# Exploring a nanobody interface with a DUF2325 protein

The nanobody covers a largely polar surface on a DUF2325 domain-containing protein from Lachnospiraceae, made up of an exposed helix, part of a second helix and the charged C-terminal tail.

Target sequence: MSIVIIGGNERMVTRYENLCESYGCKAKVFVKENSSIKKKMGCPDLLLLFTNTVSHKMVMNASQEAKRNNIPIRRIHRASTAALQSVLEDIKGEEK

Starting nanobody: EVQLVESGGGLVQAGGSLRLSCVASGIILSDHRIAWYRQPPGNERDWVATIYRTKTYKADSVKGRFTVSRDNAKNTLYLQMNSLEPEDTATYYCHDVELDIWGQGTLVTVSS

Backbone model:
């Protein structure tokens, strides 16, 4: 399962990636605004937005591209590993 | 100093079984998210399985064949590998996900 993460804290990128991978998910993280996220995002299985750390323009551009390609979007207010873990648990709903 | 040390690798025939160990020091394993990864020769590292508290997660390619367990008294994580195939040949690593700490790895070779 591939995930694109928009926003977050640059110092946390490795933690986001490691956490996703520990659920079997490959993460591509775009923290900084600028660059062609539209082209670099590709077509992931899920788009995650850390809304408190990103510009409105960045959110709009990523959301429009996701809608164009029928990519599911999850919005997270806080850019924490606990919040990311909660979303991953919801998606993976795994065996004990 | 936090360390993870893998052991139990070796040469095994296809269809056989092997149990890997990951011994931790400097942490209490049951409080941490620990994952098994494997790196086939000349290829990228692949996620195999994760244990966190009472939950386990496994890659589809190993479901039904591999089992993760933990012995808290020995501070040791196990990977029980059954019905081994040549494609399971790899160096196996344990990883503390939150600390981003890796063991040195243990080589598993599955011969046909």
């Amino acid at each position: 399962m591939s995930i694109v993460i928009i926003g977050g804290n640059e110092r946390m990128v490795t933690r986001y990636e490691n956490l996703c991978e520990s659920y079997g998910c490959k993460a591509k993280v775009f923290v900084k605004e600028n660059s062609s996220i539209k082209k670099k995002m590709g077509c992931p299985d899920l788009l995650l937005l850390f809304t408190n750390t990103v510009s409105h323009k960045m959110v709009m551009n990523a959301s429009q591209e996701a809608k164009r390609n029928n990519i599911p979007i999850r919005r997270i207010h806080r850019a924490s590993t606990a919040a990311l873990q909660s979303v991953l648990e919801d998606i993976k709903g795994e065996e004990k | 100093e936090v360390q993870l040390v893998e052991s139990g690798g070796g040469l095994v025939q296809a269809g056989g079984s092997l149990r890997l160990s990951c011994v931790a020091s400097g942490i209490i394993l049951s409080d941490h998210r620990i994952a098994w990864y494997r790196q086939p020769p000349g290829n990228e590292r692949d996620w195999v399985a994760t244990i966190y508290r009472t939950k386990t997660y496994k890659a589809d390619s190993v479901k039904g064949r591999f089992t993760v367990s933990r012995d808290n008294a020995k501070n040791t994580l196990y990977l029980q590998m059954n019905s081994l195939e040549p494609e399971d040949t790899a160096t196996y690593y344990c990883h503390d996900v939150e600390l981003d700490i890796w063991g040195q790895g243990t080589l598993v070779t599955v011969s046909s």

All structures and binding changes here come from computational prediction, not measurement. Residues are numbered sequentially along each chain rather than by an antibody scheme.

At the start, binder R33, Y37, W47, T50, H95, V97 and D100 line the target stretch from N18 to G24, while binder K55 and Y57 reach target E89. Each candidate is made from, and compared with, the best design so far, called the incumbent.

## R33Y/T50Q/Y57F

What happens when R33Y in CDR1 joins T50Q/Y57F in CDR2?

Result: Predicted affinity decreases sharply. In the incumbent, binder R33 hydrogen-bonds to target Y23 and Q85, T50 to the backbone of target S22, and Y57 to target E89. All these bonds are at risk, but the candidate has no reliable placement, and no single mutation can be blamed.

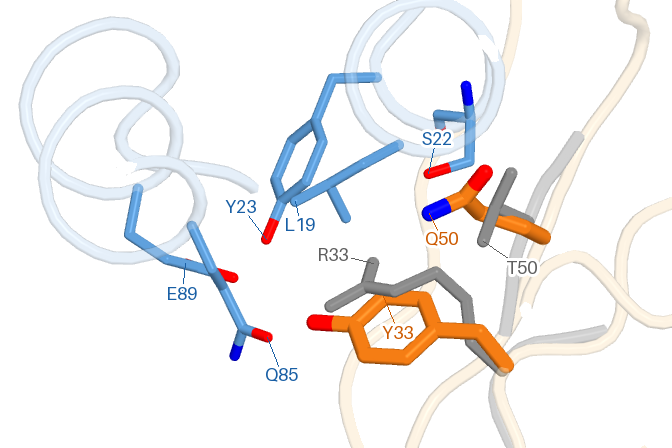
R33Y/T50Q is overlaid on the incumbent's pose near target S22, Y23 and Q85, with old side chains gray, new ones orange and target residues blue. These views use one predicted model apiece and draw its polar contacts as dashes; some don't hold up in repeat predictions, and the text doesn't count them.

## D100T

How does threonine compare with aspartate at CDR3 position 100?

Result: D100T is predicted to bind far more weakly. The aspartate hydrogen-bonds to target N18, which threonine only grazes. At target E21, binder Y37 gains a hydrogen bond while W47 loses its contact. The shorter, neutral side chain may be a poorer partner for N18.

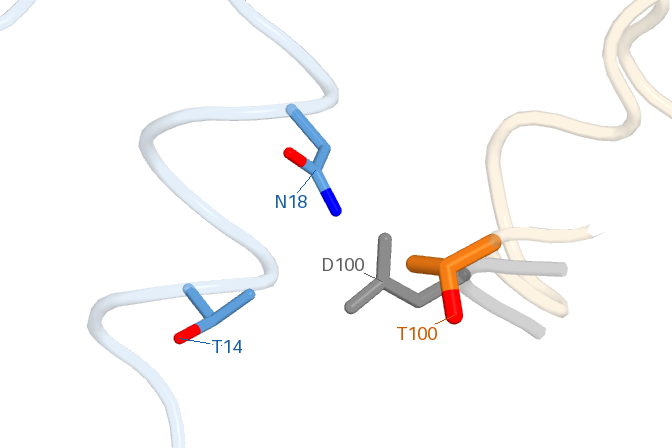
D100T is shown beside target T14 and N18.

## Y57V/V97L/D100K

What follows from Y57V in CDR2 together with V97L/D100K in CDR3?

Result: The combination is predicted to diminish binding greatly. Binder Y57 had touched target Y23 and E94, V97 had met target N18 and S22, and D100 had bonded to N18. Removing a ring or reversing a charge could each matter, but the new arrangement is too uncertain to tell.

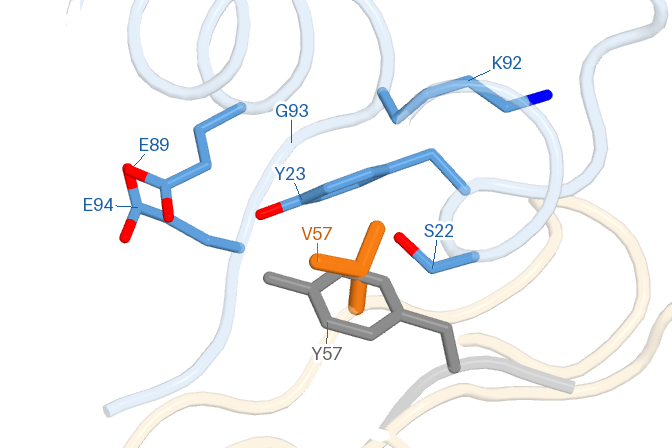
Y57V appears with target Y23, E89 and E94.

## Y52S/K55H/V97W

What do Y52S/K55H in CDR2 and V97W in CDR3 do together?

Result: Predicted affinity increases, and this candidate becomes the incumbent. Where valine touched target N18 and S22, W97 lies against R15, N18, L19 and T81 and hydrogen-bonds with R15. Binder Y52 only brushed target Q85, whereas S52 hydrogen-bonds to target E94. Binder H55 rests against E94 too, replacing the lysine's salt bridge to target E89.

The nanobody also shifts. Its R33 leaves target L19 and Q85, gaining a salt bridge to E94 and a hydrogen bond to the S22 backbone. Binder Y37 bonds to target E21, and W47 loses touch with target S22. Tryptophan's broad ring plausibly covers the helical surface better, though the gain belongs to the three mutations as a set.

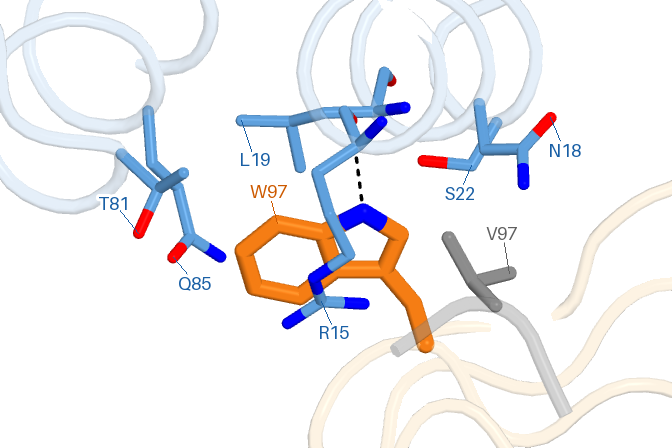
V97W is drawn among target R15, N18, L19 and T81.

## T50V/S52G/D100G

How does the nanobody respond to T50V/S52G in CDR2 plus D100G in CDR3?

Result: It is predicted to bind much more weakly, with no dependable pose. In the incumbent, T50 touches target S22, S52 bonds to target E94, and D100 lies against target R15. The glycines remove two of those side chains and may loosen the loops, while valine removes a hydroxyl.

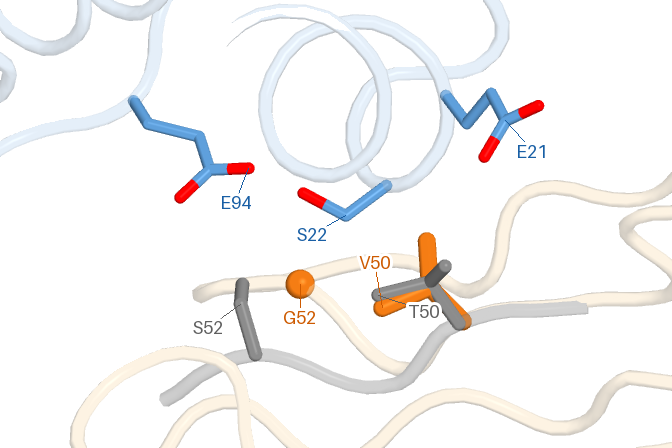
T50V/S52G is superimposed on the incumbent's pose by target E21, S22 and E94.

## H55Y/W97V/D100E

What if H55Y in CDR2 accompanies W97V/D100E in CDR3?

Result: Predicted affinity decreases steeply. Returning to valine removes the ring that spans target R15, N18, L19 and T81. The other mutations enlarge the side chains facing target E94 and R15. With the complex unresolved, losing tryptophan is a plausible cause but not an isolated one.

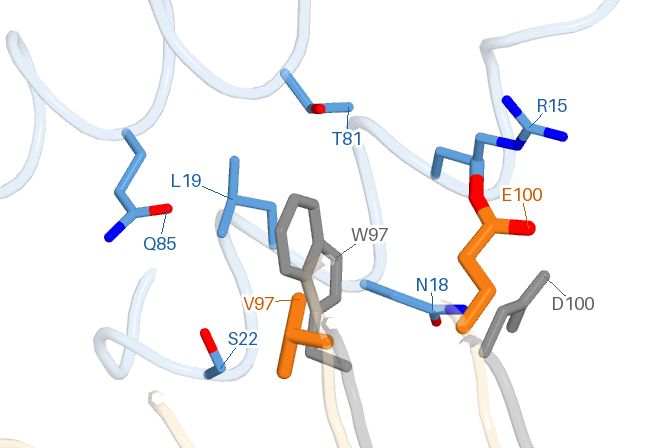
W97V/D100E is pictured with target R15, N18, L19 and T81.

## H95N

What is the effect of asparagine at position 95 in CDR3?

Result: H95N is predicted to diminish binding severely. Histidine sits against target N18, and the candidate yields no trustworthy pose. Asparagine is also polar but is smaller and has no ring, suggesting that polarity alone is not enough here.

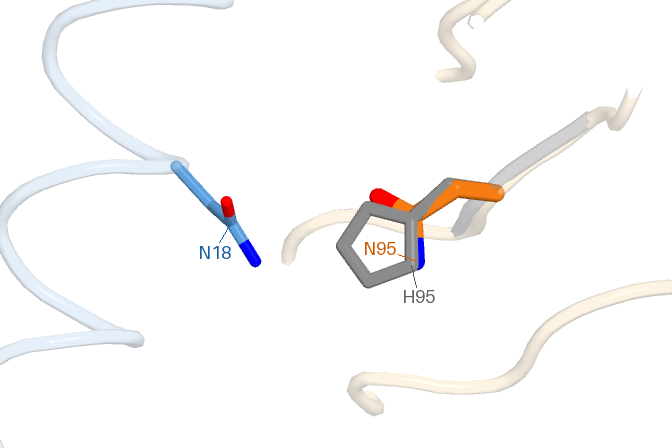
H95N is laid onto the incumbent's pose next to target N18.

## T50S

What does removing a methyl group through T50S do in CDR2?

Result: The candidate is predicted to bind more tightly, so T50S is carried forward. Serine keeps threonine's contact with target S22 and adds a hydrogen bond to the backbone of target E21. Binder R33 also gains a hydrogen bond to S22. Without the methyl, the hydroxyl may settle more easily against the end of the helix.

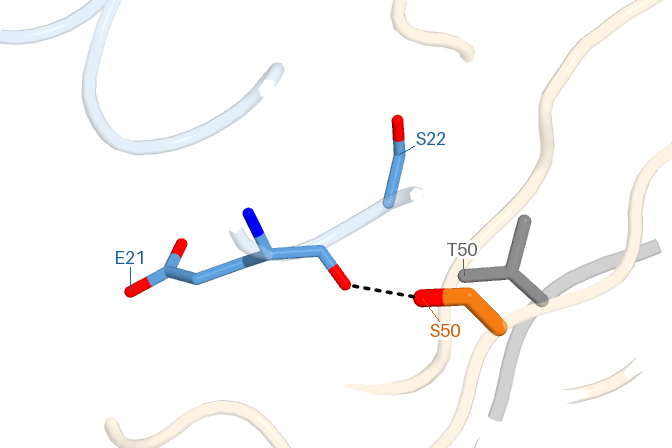
T50S is shown with target E21 and S22.

## R33V

How does valine fare at CDR1 position 33?

Result: R33V brings a large decrease in predicted affinity. Arginine touches and hydrogen-bonds to target S22 and Y23, and forms a salt bridge with E94. The candidate cannot be placed reliably, but a short, nonpolar side chain could supply neither those hydrogen bonds nor the charge.

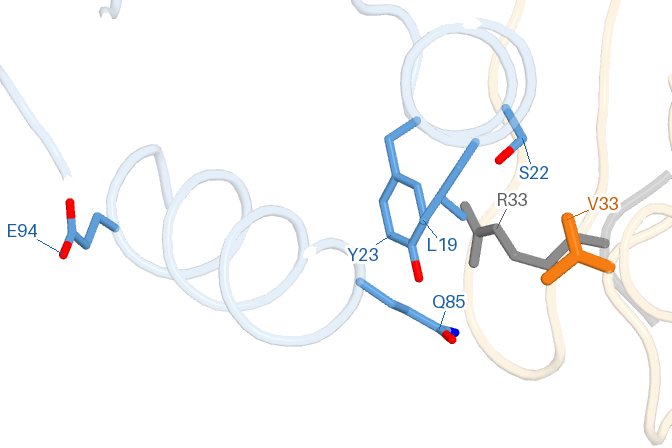
R33V appears near target S22, Y23 and E94.

## H55K/Y57E/W97A

What comes of combining H55K/Y57E in CDR2 with W97A in CDR3?

Result: Far weaker binding is predicted, and the new contacts are uncertain. The incumbent's H55 meets target E94, its Y57 spans target S22, Y23, G24, K92 and E94, and its W97 covers the patch around target L19. All three rings disappear, and the new glutamate may also repel E94.

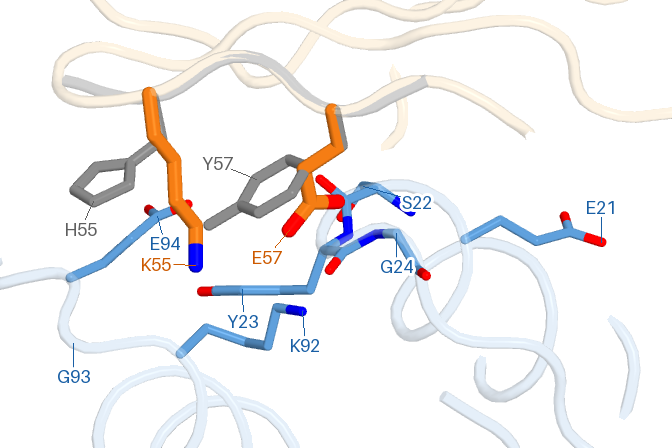
H55K/Y57E is overlaid on the incumbent's pose near target Y23, K92 and E94.

## D100N

What happens when D100N turns a CDR3 carboxylate into an amide?

Result: Predicted affinity decreases greatly. Aspartate lies against target R15, and asparagine offers nearly the same shape without the negative charge. Together with D100T, this suggests that charge matters here, although there is no credible pose to confirm it.

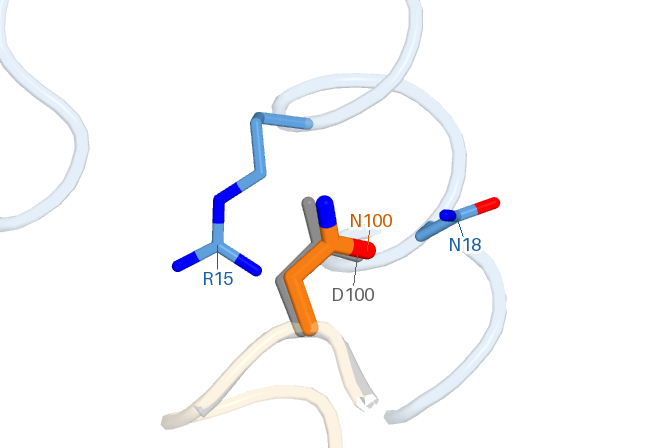
D100N is set on the incumbent's pose beside target R15 and N18.

## Y57K

How does lysine compare with tyrosine at CDR2 position 57?

Result: Y57K is predicted to bind much more weakly. Tyrosine links the target's helix end, around Y23, to K92 and E94, and hydrogen-bonds to E94. Lysine could in principle pair with that glutamate, yet no clear pose emerges. A flexible chain probably cannot stand in for a rigid ring tipped with a hydroxyl.

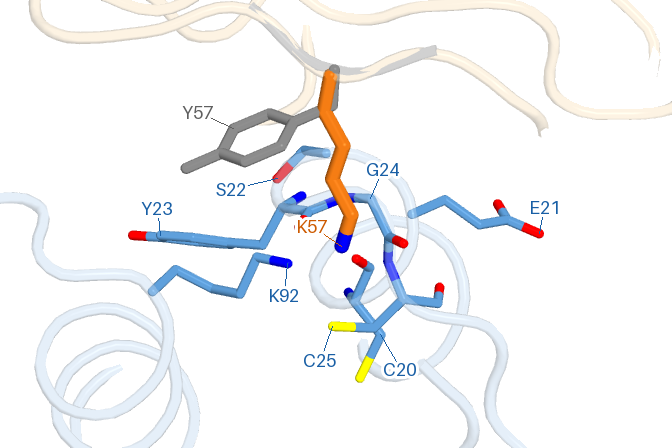
Y57K is superimposed on the incumbent's pose near target S22, Y23, G24 and K92.

## H95W

What does a larger ring do at CDR3 position 95?

Result: H95W is predicted to diminish binding sharply. It replaces the histidine touching target N18 and leaves the docking uncertain. Since both smaller asparagine and larger tryptophan fare poorly, the site may need histidine's particular size and polarity.

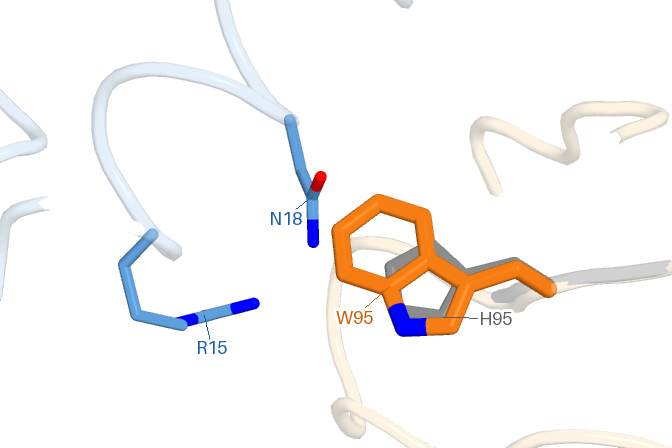
H95W is laid onto the incumbent's pose by target R15 and N18.

## S52P/Y57F/E98D

What is the effect of S52P/Y57F in CDR2 alongside E98D in CDR3?

Result: A steep decrease in predicted affinity follows. Binder S52 and Y57 both hydrogen-bond to target E94, and both lose their hydroxyls, while binder E98 only skims target R15. A weaker hold on E94 is a reasonable inference, but the candidate has no reliable geometry and the mutations' effects are mixed together.

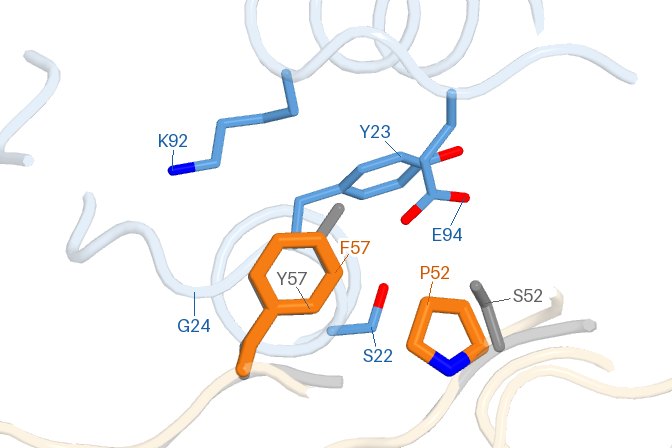
S52P/Y57F is overlaid on the incumbent's pose with target Y23, K92 and E94.

## T54K

What does a positive charge at CDR2 position 54 do?

Result: T54K leaves predicted affinity about the same, and the incumbent stays. Threonine hardly reaches target E94, whereas lysine forms a salt bridge with target E95. Another appears between binder D100 and target R15. These contacts do not explain the flat outcome, though exposed charge pairs often gain little over contact with water.

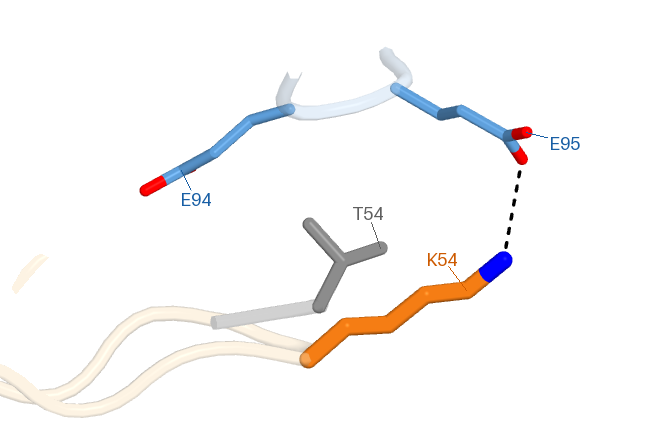
T54K is drawn beside target E94 and E95.

## R33F

How does an aromatic side chain fare at CDR1 position 33?

Result: R33F is predicted to bind far more weakly, and its placement is unresolved. Phenylalanine has more bulk than valine but likewise cannot reproduce arginine's bonds to target S22, Y23 and E94. Both results point to a need for long-reaching polar chemistry.

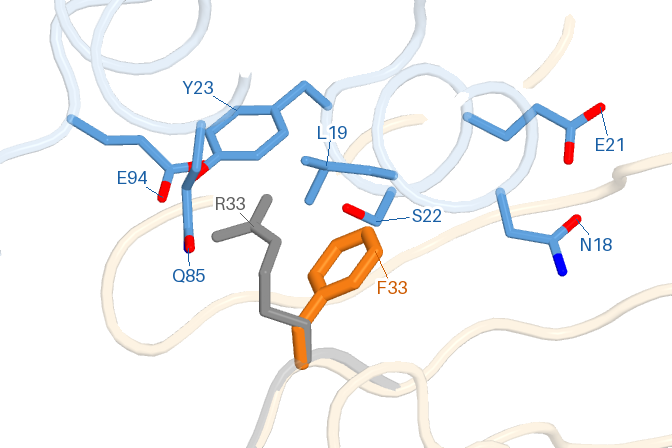
R33F is set on the incumbent's pose among target S22, Y23 and E94.

## Y57F

What does Y57F in CDR2 do on its own?

Result: Predicted affinity decreases sharply. Phenylalanine keeps the ring that lies across target S22, Y23, G24, K92 and E94 in the incumbent, and lacks only the hydroxyl. The hydrogen bond to E94 therefore seems important, although the candidate's own contacts cannot be read with confidence.

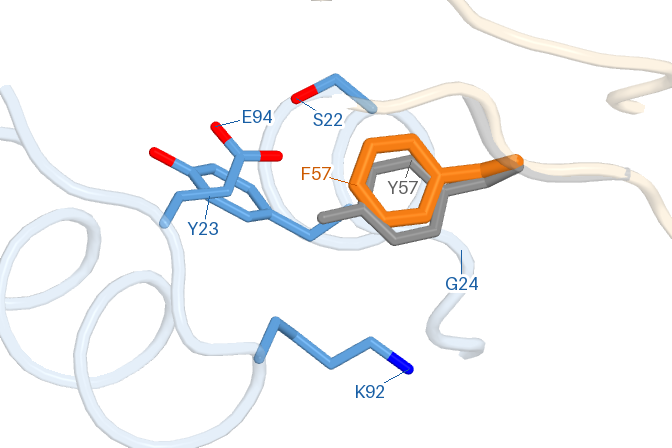
Y57F is superimposed on the incumbent's pose near target Y23, K92 and E94.

## What does this target want from a binder?

The best design carries T50S/Y52S/K55H/V97W and is predicted to bind more tightly than the start, through a confidently modelled interface.

Final nanobody: EVQLVESGGGLVQAGGSLRLSCVASGIILSDHRIAWYRQPPGNERDWVASISRTHTYKADSVKGRFTVSRDNAKNTLYLQMNSLEPEDTATYYCHDWELDIWGQGTLVTVSS

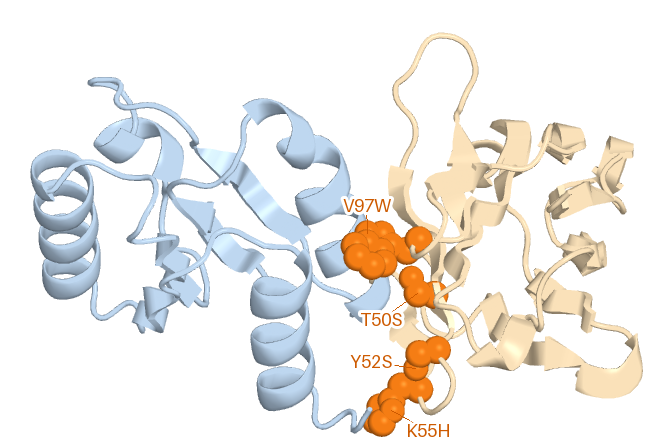
The whole final complex shows the target in pale blue and the binder in pale orange, with side chains that differ from the start as orange spheres.

Around target S22, Y23 and E94, the predictions favor specific polar bonds, made by arginine at binder position 33 and tyrosine, with its hydroxyl, at 57. Serine is preferred to threonine at binder position 50, where it joins framework Y37 and W47 in bonding to target E21.

Near target R15 and N18, they favor histidine at binder position 95 and aspartate at 100. A broad tryptophan at 97 is favored as part of a set with binder S52 and H55, which both engage target E94.

The predictions argue against nonpolar replacements for binder R33, removing the hydroxyl or ring of Y57, resizing H95 and neutralizing D100. An extra salt bridge to target E95 brings no clear predicted benefit.